Minibinder mutants against a Pseudomonas pyocin S6 family immunity protein

The target was a pyocin S6 family toxin immunity protein from Pseudomonas.

Target sequence: MKREFLYISGFLRDDGGDDSLKYELEVPSEFQSAVLAVMGWESLDGSQGYGWELTPDQVAQISAALGQRLPTALSLFIETLVSD

Starting binder sequence: SRLAREVRRRLERIRERLMEEFGLSEEEADRVVGIVEKDERVMEKALELGLVDRLERMVDFLRSTGMSEDEVYRQAKGRFRMVKHRAERALAAQ

Predicted complex (target, then binder):
Amino acid sequence: MKREFLYISGFLRDDGGDDSLKYELEVPSEFQSAVLAVMGWESLDGSQGYGWELTPDQVAQISAALGQRLPTALSLFIETLVSD
Amino acid sequence: SRLAREVRRRLERIRERLMEEFGLSEEEADRVVGIVEKDERVMEKALELGLVDRLERMVDFLRSTGMSEDEVYRQAKGRFRMVKHRAERALAAQ
Repeated sequence: MKREFLYISGFLRDDGGDDSLKYELEVPSEFQSAVLAVMGWESLDGSQGYGWELTPDQVAQISAALGQRLPTALSLFIETLVSD
Repeated sequence: SRLAREVRRRLERIRERLMEEFGLSEEEADRVVGIVEKDERVMEKALELGLVDRLERMVDFLRSTGMSEDEVYRQAKGRFRMVKHRAERALAAQ
């Protein structure tokens, strides 16, 4: 039972040495199409197996699509993950 | 451990490629690989999960994109952080 989903992770921007995860969000399936549209992807394959840093405009557009504010002070990445 | 030494050798190759192919400073390249290299259990788990292979392919991908040095540094750092987190989560689950 493998499923693919969009996953957003956030880290501190500075080089102070703290590399721990500060934010994570599994994008709910009902919002997947809207988030894909913000990224300009036609499907989950658009990620090409890589993590992509979100631009400030993409953070704002995804926040609006999800109805929740993503942290604007973090470096955010989006990727496609597989769950069992 | 033998596994950690193997990963350390592969991370050293990535470090060299970041400097030679993208122009990152020694400090920047050390900073990136150190995210994973500083913890032997993270290195071993990343190897087990195939994430070291993903880091090597990431360098090939970045070379193909024509990104600036600053962009490469941010992308590489983020990818190493993601690997560290994935490895740490897997360690916590065992």

All structures were computed, and every effect came from comparing predicted interfaces rather than from measurement.

Note re Met82Asn: weakened predicted affinity relative to the starting binder, which served as the first template. Met82, in binder helix 5, had rested against target Phe11, Phe77 and Glu79. Asparagine exchanged all of that for a hydrogen bond to target Ser9. A short polar side chain was probably a poor match for this largely aromatic patch of sheet. The template was kept.

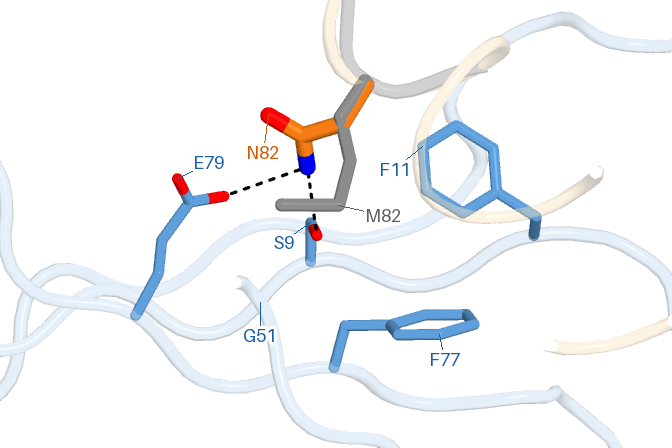
Met82Asn, with the old side chain in gray, the new one in orange, and target residues including Ser9, Phe11, Phe77 and Glu79 in blue. These views use one predicted model apiece and draw its polar contacts as dashes; a bond that most other predictions lack is treated as absent in the text.

Scored the Ile35Lys+Tyr73His mutant; predicted verdict detrimental. In binder helix 2, Lys35 kept the isoleucine's contact with target Asp19 and added salt bridges to Asp15 and Asp19. In helix 5, His73 lost the hydrogen bond and packing that tyrosine had made with target Asp15. Among other shifts, binder Arg31 lost its bridge to target Asp19, so the new lysine may have competed for an acid that already had a partner. Neither mutation was tested alone, and both were dropped.

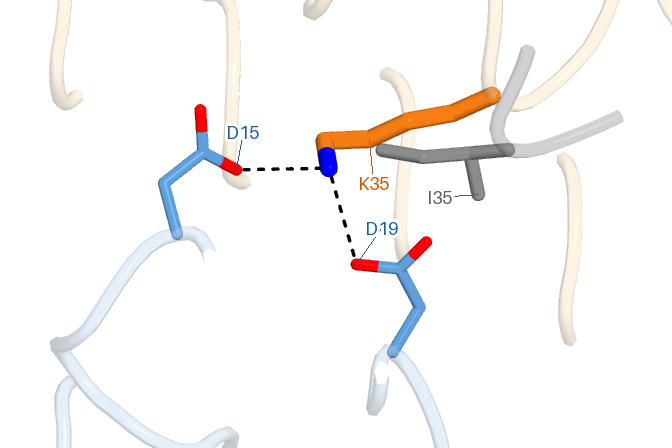
Ile35Lys beside target Asp15 and Asp19.

Within the binder, the Arg79Pro change decreased modelled affinity for the target. Arg79, in helix 5, had lain against target Gly51 and hydrogen-bonded to its backbone. Proline made no lasting contact, and binder Met82 also came away from target Glu79. Proline lacks a backbone NH and tends to distort helices, which may have added to the cost of the missing bond. The template stayed as it was.

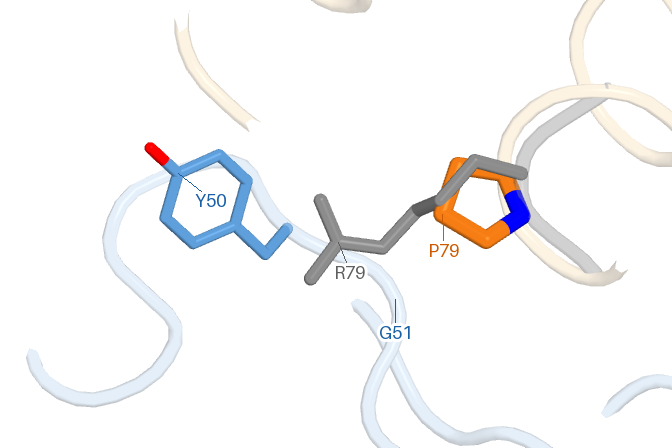
Arg79Pro with target Tyr50 and Gly51.

Note re Arg86Leu: lowered predicted affinity, and was set aside. Arg86, further along binder helix 5, had only grazed target Glu79 and Leu81, and leucine found no consistent partner. So little contact was lost that the explanation remained uncertain, although removing a positive charge near the target's glutamate may have mattered.

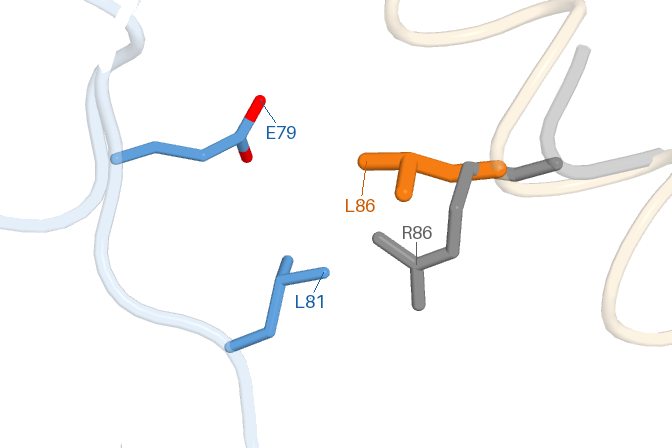
Arg86Leu with target Glu79 and Leu81.

Scored the Arg86Lys mutant; computed verdict beneficial. Lysine kept the positive charge and formed a salt bridge with target Glu79, which arginine had merely brushed. Binder Met82 lost its packing against target Phe77 and Glu79, but the new ion pair apparently outweighed that. Taken with the leucine result, this suggested that position 86 paid off when its side chain actually engaged the target. The mutant became the template.

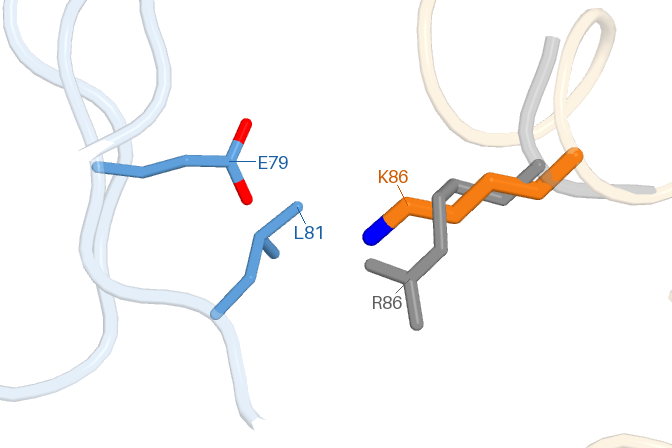
Arg86Lys with target Glu79 and Leu81.

Within the binder, the Gln75Leu change did not appreciably alter predicted affinity. Gln75, in helix 5, had made only glancing contact with target Gly51, Trp52, Glu53 and Phe77, and leucine skimmed just Gly51 and Phe77. Elsewhere, binder Arg54 gained a hydrogen bond to the backbone of target Gly49. With neither side chain at position 75 firmly engaged, there was probably little to win or lose. The template kept Gln75.

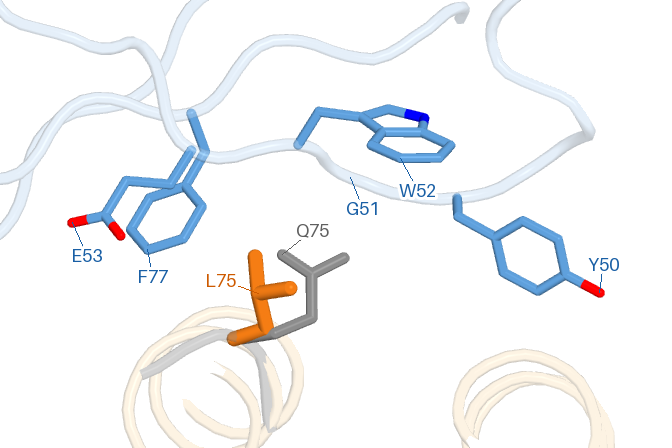
Gln75Leu among target Tyr50, Gly51, Trp52, Glu53 and Phe77.

Note re Met82Ile+His85Phe: improved predicted affinity for the target. In the template, binder Met82 had sat against target Tyr7 and Phe11, whereas isoleucine lay against Phe11 and Phe77. One turn along helix 5, His85 had reached only target Leu21, while phenylalanine covered Tyr7, Phe11 and Leu21. Binder Arg79 also traded a salt bridge with target Glu79 for contact with Tyr50. Fuller burial of the target's hydrophobic patch was a plausible cause, although the gain could not be divided between the mutations. Both joined Lys86 in the new template.

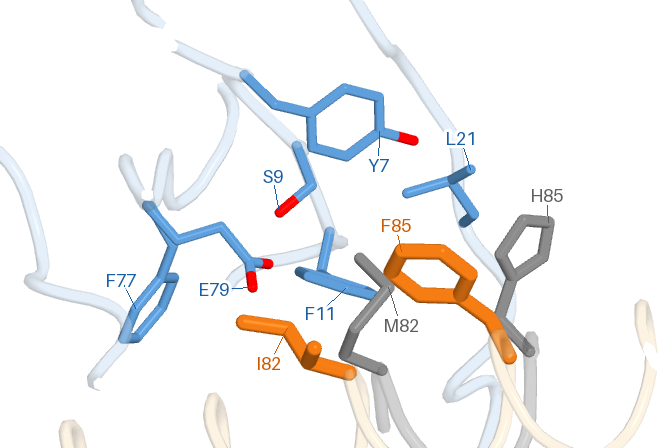
Met82Ile+His85Phe with target residues including Tyr7, Phe11, Leu21 and Phe77.

Scored the Arg81Lys+Ile82Met mutant; predicted verdict strongly detrimental. In binder helix 5, Lys81 reproduced the arginine's packing against target Phe11 and Asp19, its hydrogen bond to the Leu12 backbone and its salt bridge to Asp19. Met82 kept target Phe11 and Phe77 and added Glu79. The only loss was the packing of binder Arg74 against target Glu53, so the contacts did not account for a drop this large. Neither mutation could be singled out, and neither was kept.

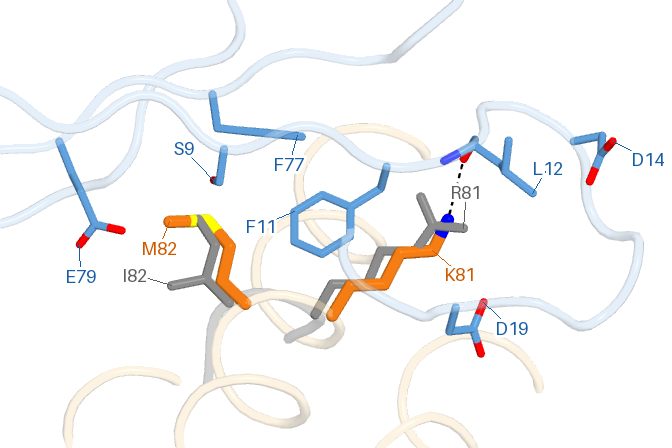
Arg81Lys+Ile82Met with target residues including Phe11, Leu12, Asp19, Phe77 and Glu79.

Within the binder, the Arg31Phe+Phe85Asp change reduced expected affinity. Arg31, in helix 2, had bridged target Asp15 and Asp19, whereas phenylalanine simply leaned on Asp15. Asp85 held on to target Leu21 but gave up Tyr7 and Phe11, and binder Met58 lost contact with target Tyr50. The pair put a nonpolar ring against acids and an acid against a nonpolar patch, and either mismatch could have been responsible. The template was unchanged.

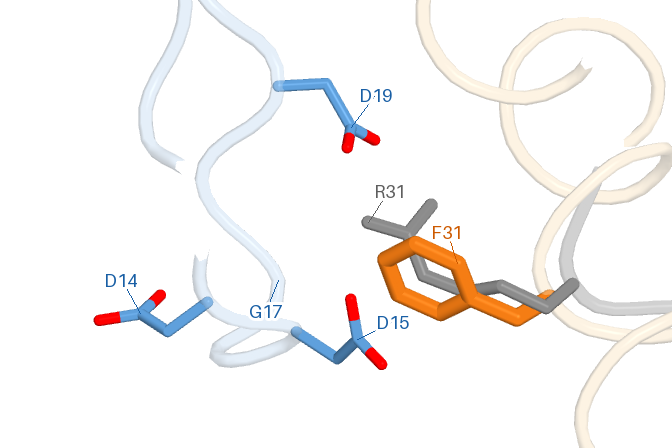
Arg31Phe with target Asp14, Asp15, Gly17 and Asp19.

Note re Lys86Phe: left predicted affinity about as it was. The salt bridge to target Glu79 gave way to ring contacts with target Tyr7 and Leu81, and binder Arg79 took over the pairing with Glu79. Meanwhile, binder Met58 and Arg79 came off target Tyr50, and binder Ile82 came off target Phe77. Gains and losses seemed to cancel, suggesting that position 86 could engage the target through either charge or aromatic packing. Lys86 stayed in the template.

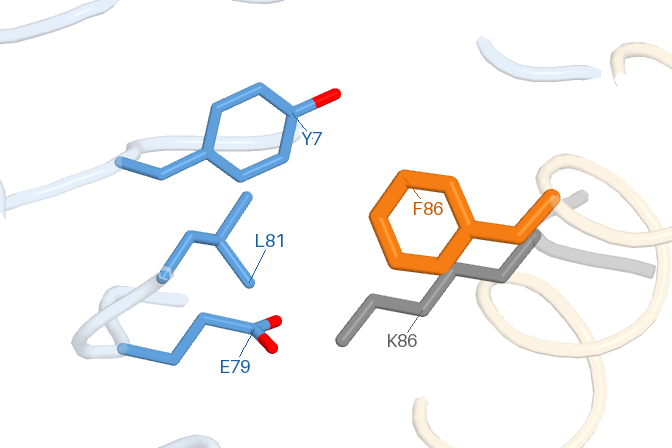
Lys86Phe with target Tyr7, Glu79 and Leu81.

Scored the Lys77Glu mutant; modelled verdict detrimental. Lys77, in binder helix 5, had formed a salt bridge with target Asp15. Glutamate removed it and placed a negative charge close to both Asp15 and Asp19, where repulsion from the target's acidic loop was likely. Packing also disappeared between binder Tyr73 and target Asp15, and between binder Met58 and target Tyr50. The mutation was discarded.

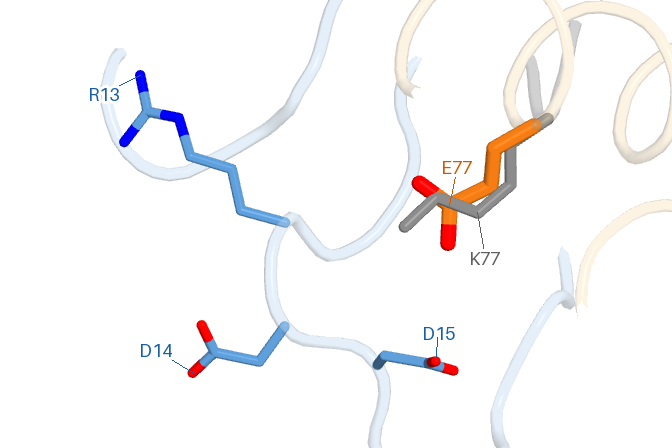
Lys77Glu with target Arg13, Asp14 and Asp15.

Within the binder, the Arg81Tyr change greatly decreased predicted affinity. Arg81 had linked the target's sheet and acidic loop, lying against Phe11 and Asp19, hydrogen-bonding to the Leu12 backbone and pairing its charge with Asp19. The mutant could not be placed reliably on the target, so no new contacts could be read. A rigid, neutral ring presumably could not replace the combination of charge, reach and hydrogen bonding that arginine supplied. The template retained Arg81.

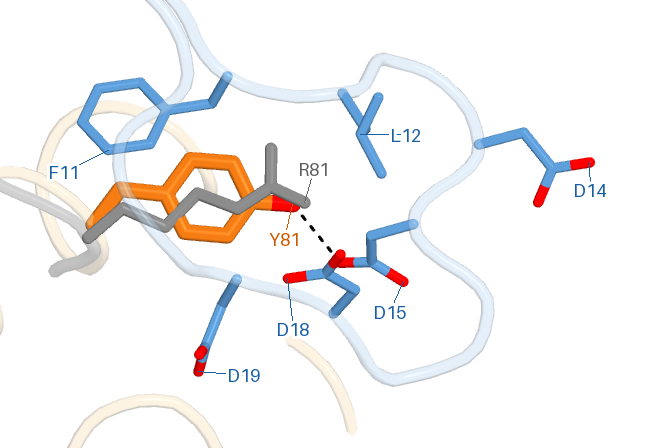
Arg81Tyr with target residues including Phe11, Leu12 and Asp19.

Note re Gly78Gln+Phe85Ile: sharply weakened computed affinity. Gly78, in binder helix 5, had scarcely met target Phe77, while glutamine pressed against it and hydrogen-bonded to target Ser9. Ile85 kept target Phe11 and Leu21 but lost Tyr7. Contacts shifted widely: binder Phe61 swapped target Trp52 for Gln48, binder Arg79 and Ile82 picked up target Glu79, and binder Tyr73 and Arg74 lost packing against target Asp15 and Glu53, respectively. Added bulk at position 78 may have displaced the helix, but that could not be separated from the loss of the ring at 85. Both mutations were dropped.

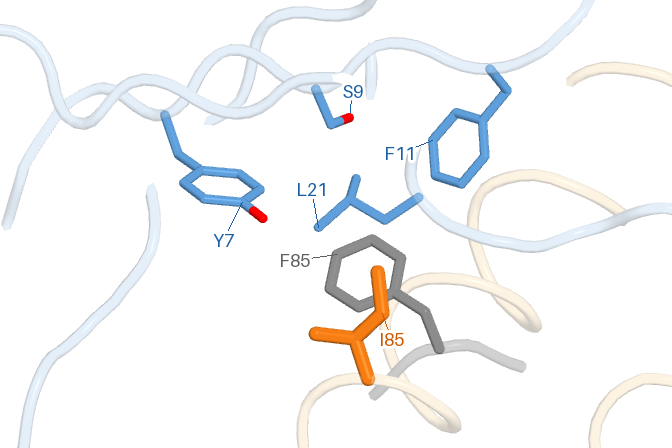
Phe85Ile with target Tyr7, Ser9, Phe11 and Leu21.

Scored the Lys77Tyr mutant; predicted verdict strongly detrimental. The mutation removed the charge that had paired with target Asp15, and no trustworthy bound arrangement emerged. Since neutral tyrosine cost more than negatively charged glutamate had, charge alone seemed an incomplete explanation, and the ring may also have been too bulky beside the target's loop. Lys77 was retained.

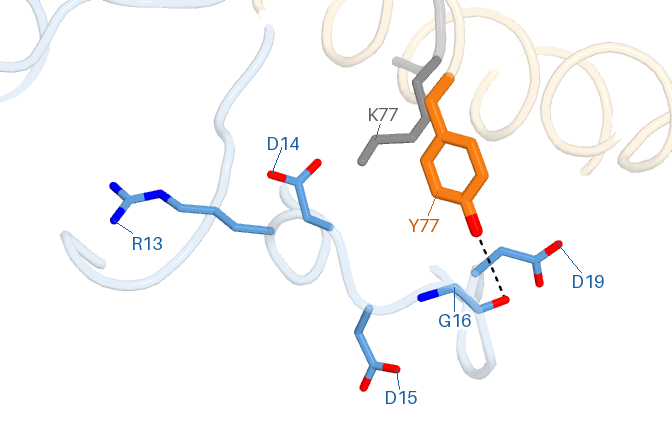
Lys77Tyr with target Arg13, Asp14, Asp15, Gly16 and Asp19.

Within the binder, the Arg74Lys change lowered modelled affinity. Arg74, in helix 5, had both lain along target Glu53 and formed a salt bridge with it. Lysine did neither and only brushed target Phe77, while binder Phe85 lost contact with target Phe11. Positive charge was evidently not enough, and the longer reach and broader head of arginine probably mattered. The same substitution had helped at position 86, so its value depended on the site. The template kept Arg74.

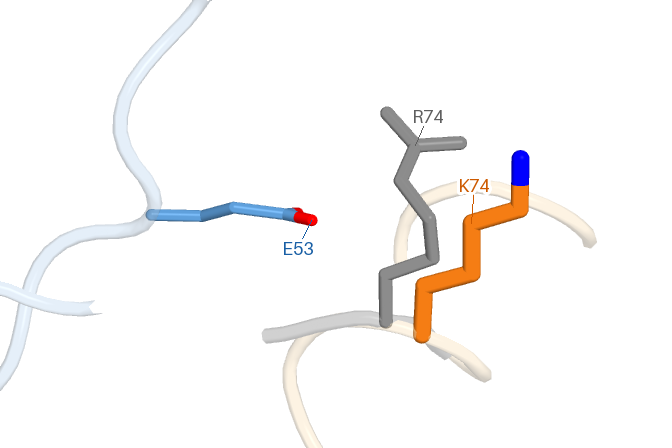
Arg74Lys with target Glu53.

Note re Arg74Tyr: greatly weakened predicted affinity. Tyrosine lost the packing and salt bridge with target Glu53 and made only a marginal contact with target Arg13. Lysine had at least preserved a positive charge facing an acidic target, which may explain why tyrosine cost more. This mutation was also set aside.

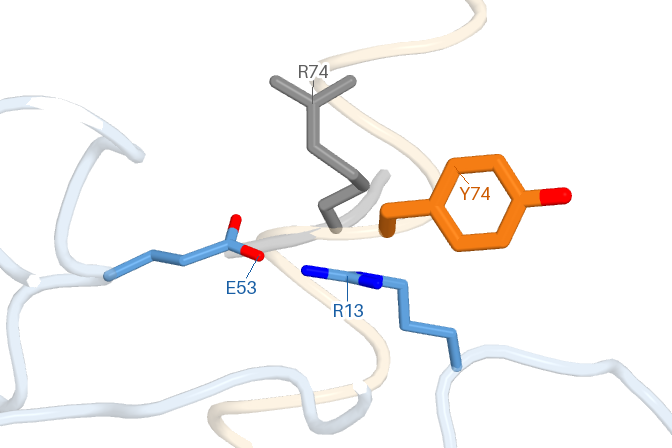
Arg74Tyr with target Arg13 and Glu53.

Scored the Arg79Asn mutant; predicted verdict beneficial. In the template, binder Arg79 had rested on target Tyr50 and Gly51. Asparagine kept the Gly51 contact and added a hydrogen bond to its backbone. Binder Arg54, in helix 4, gained a salt bridge with target Glu79, and binder Phe85 extended onto target Ser9. A compact amide seemed to suit the exposed backbone at this glycine, offering a bond that proline could not, and it may have left room for Arg54. The mutant became the template.

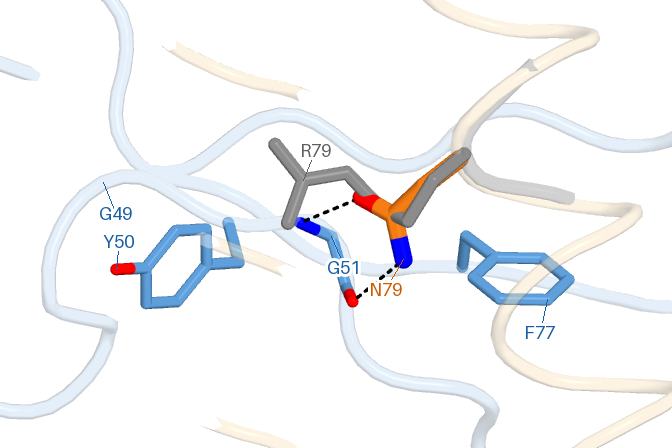
Arg79Asn with target Gly49, Tyr50, Gly51 and Phe77.

Within the binder, the Gln75Met change left expected affinity essentially unaltered. In this template, Gln75 had hydrogen-bonded to the backbones of target Gly51 and Glu53. Methionine instead settled against target Tyr50 and Trp52. Binder Phe61 gained contact with target Gln48, while binder Arg74 lost its packing against target Glu53. Nonpolar contact appeared to compensate for the missing hydrogen bonds without surpassing them, and the mutation was not carried forward.

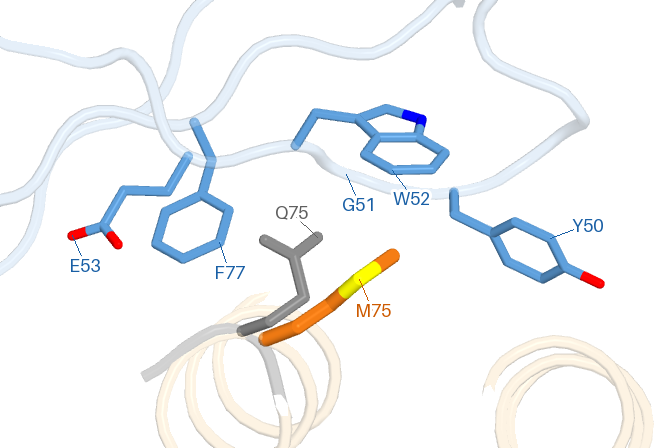
Gln75Met among target Tyr50, Gly51, Trp52, Glu53 and Phe77.

The best design overall was the starting binder with Arg79Asn+Met82Ile+His85Phe+Arg86Lys. It ranked far above the start in the predictions, and its interface was modelled with confidence.

Final binder sequence: SRLAREVRRRLERIRERLMEEFGLSEEEADRVVGIVEKDERVMEKALELGLVDRLERMVDFLRSTGMSEDEVYRQAKGNFRIVKFKAERALAAQ

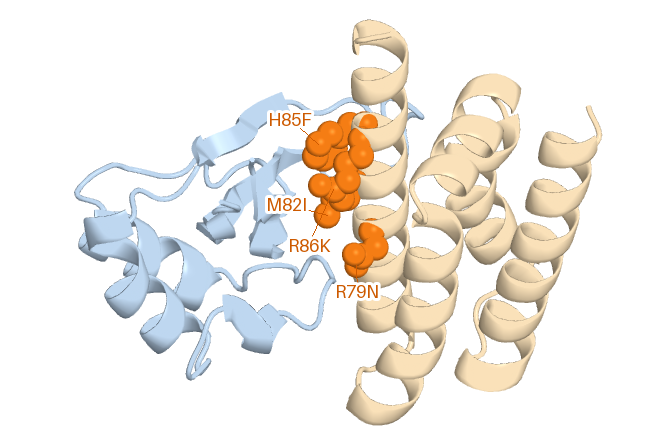
The whole final complex, with the target in pale blue, the binder in pale orange, and the side chains that differ from the start as orange spheres.

The predictions favored a binder whose helix 5 set positive side chains against the target's acids and nonpolar ones against its sheet. At the target's Asp15 and Asp19 loop, they favored binder Lys77 and Arg81, accompanied by Arg31, Ile35 and Tyr73. Target Glu53 was best served by arginine at binder position 74, while binder Arg54 and Lys86 paired with target Glu79, and binder Arg89 with target Glu24. Over target Tyr7, Phe11, Leu21 and Phe77, the preferred combination was isoleucine at binder position 82 and phenylalanine at 85. The backbone of target Gly51 suited a small hydrogen-bonding asparagine at binder position 79, with binder Arg57, Met58 and Phe61 covering target Tyr50 nearby. There was some latitude at binder position 75, which tolerated leucine or methionine, and at 86, where phenylalanine roughly matched lysine.

On the binder, the predictions disfavored tyrosine at 74, 77 or 81 especially strongly, and also went against lysine at 74, glutamate at 77, proline at 79, asparagine at 82 and leucine at 86. Enlarging Gly78 or replacing Phe85 looked risky too, as did Arg31Phe, Ile35Lys, Tyr73His and Arg81Lys, although each of these was seen only alongside another mutation.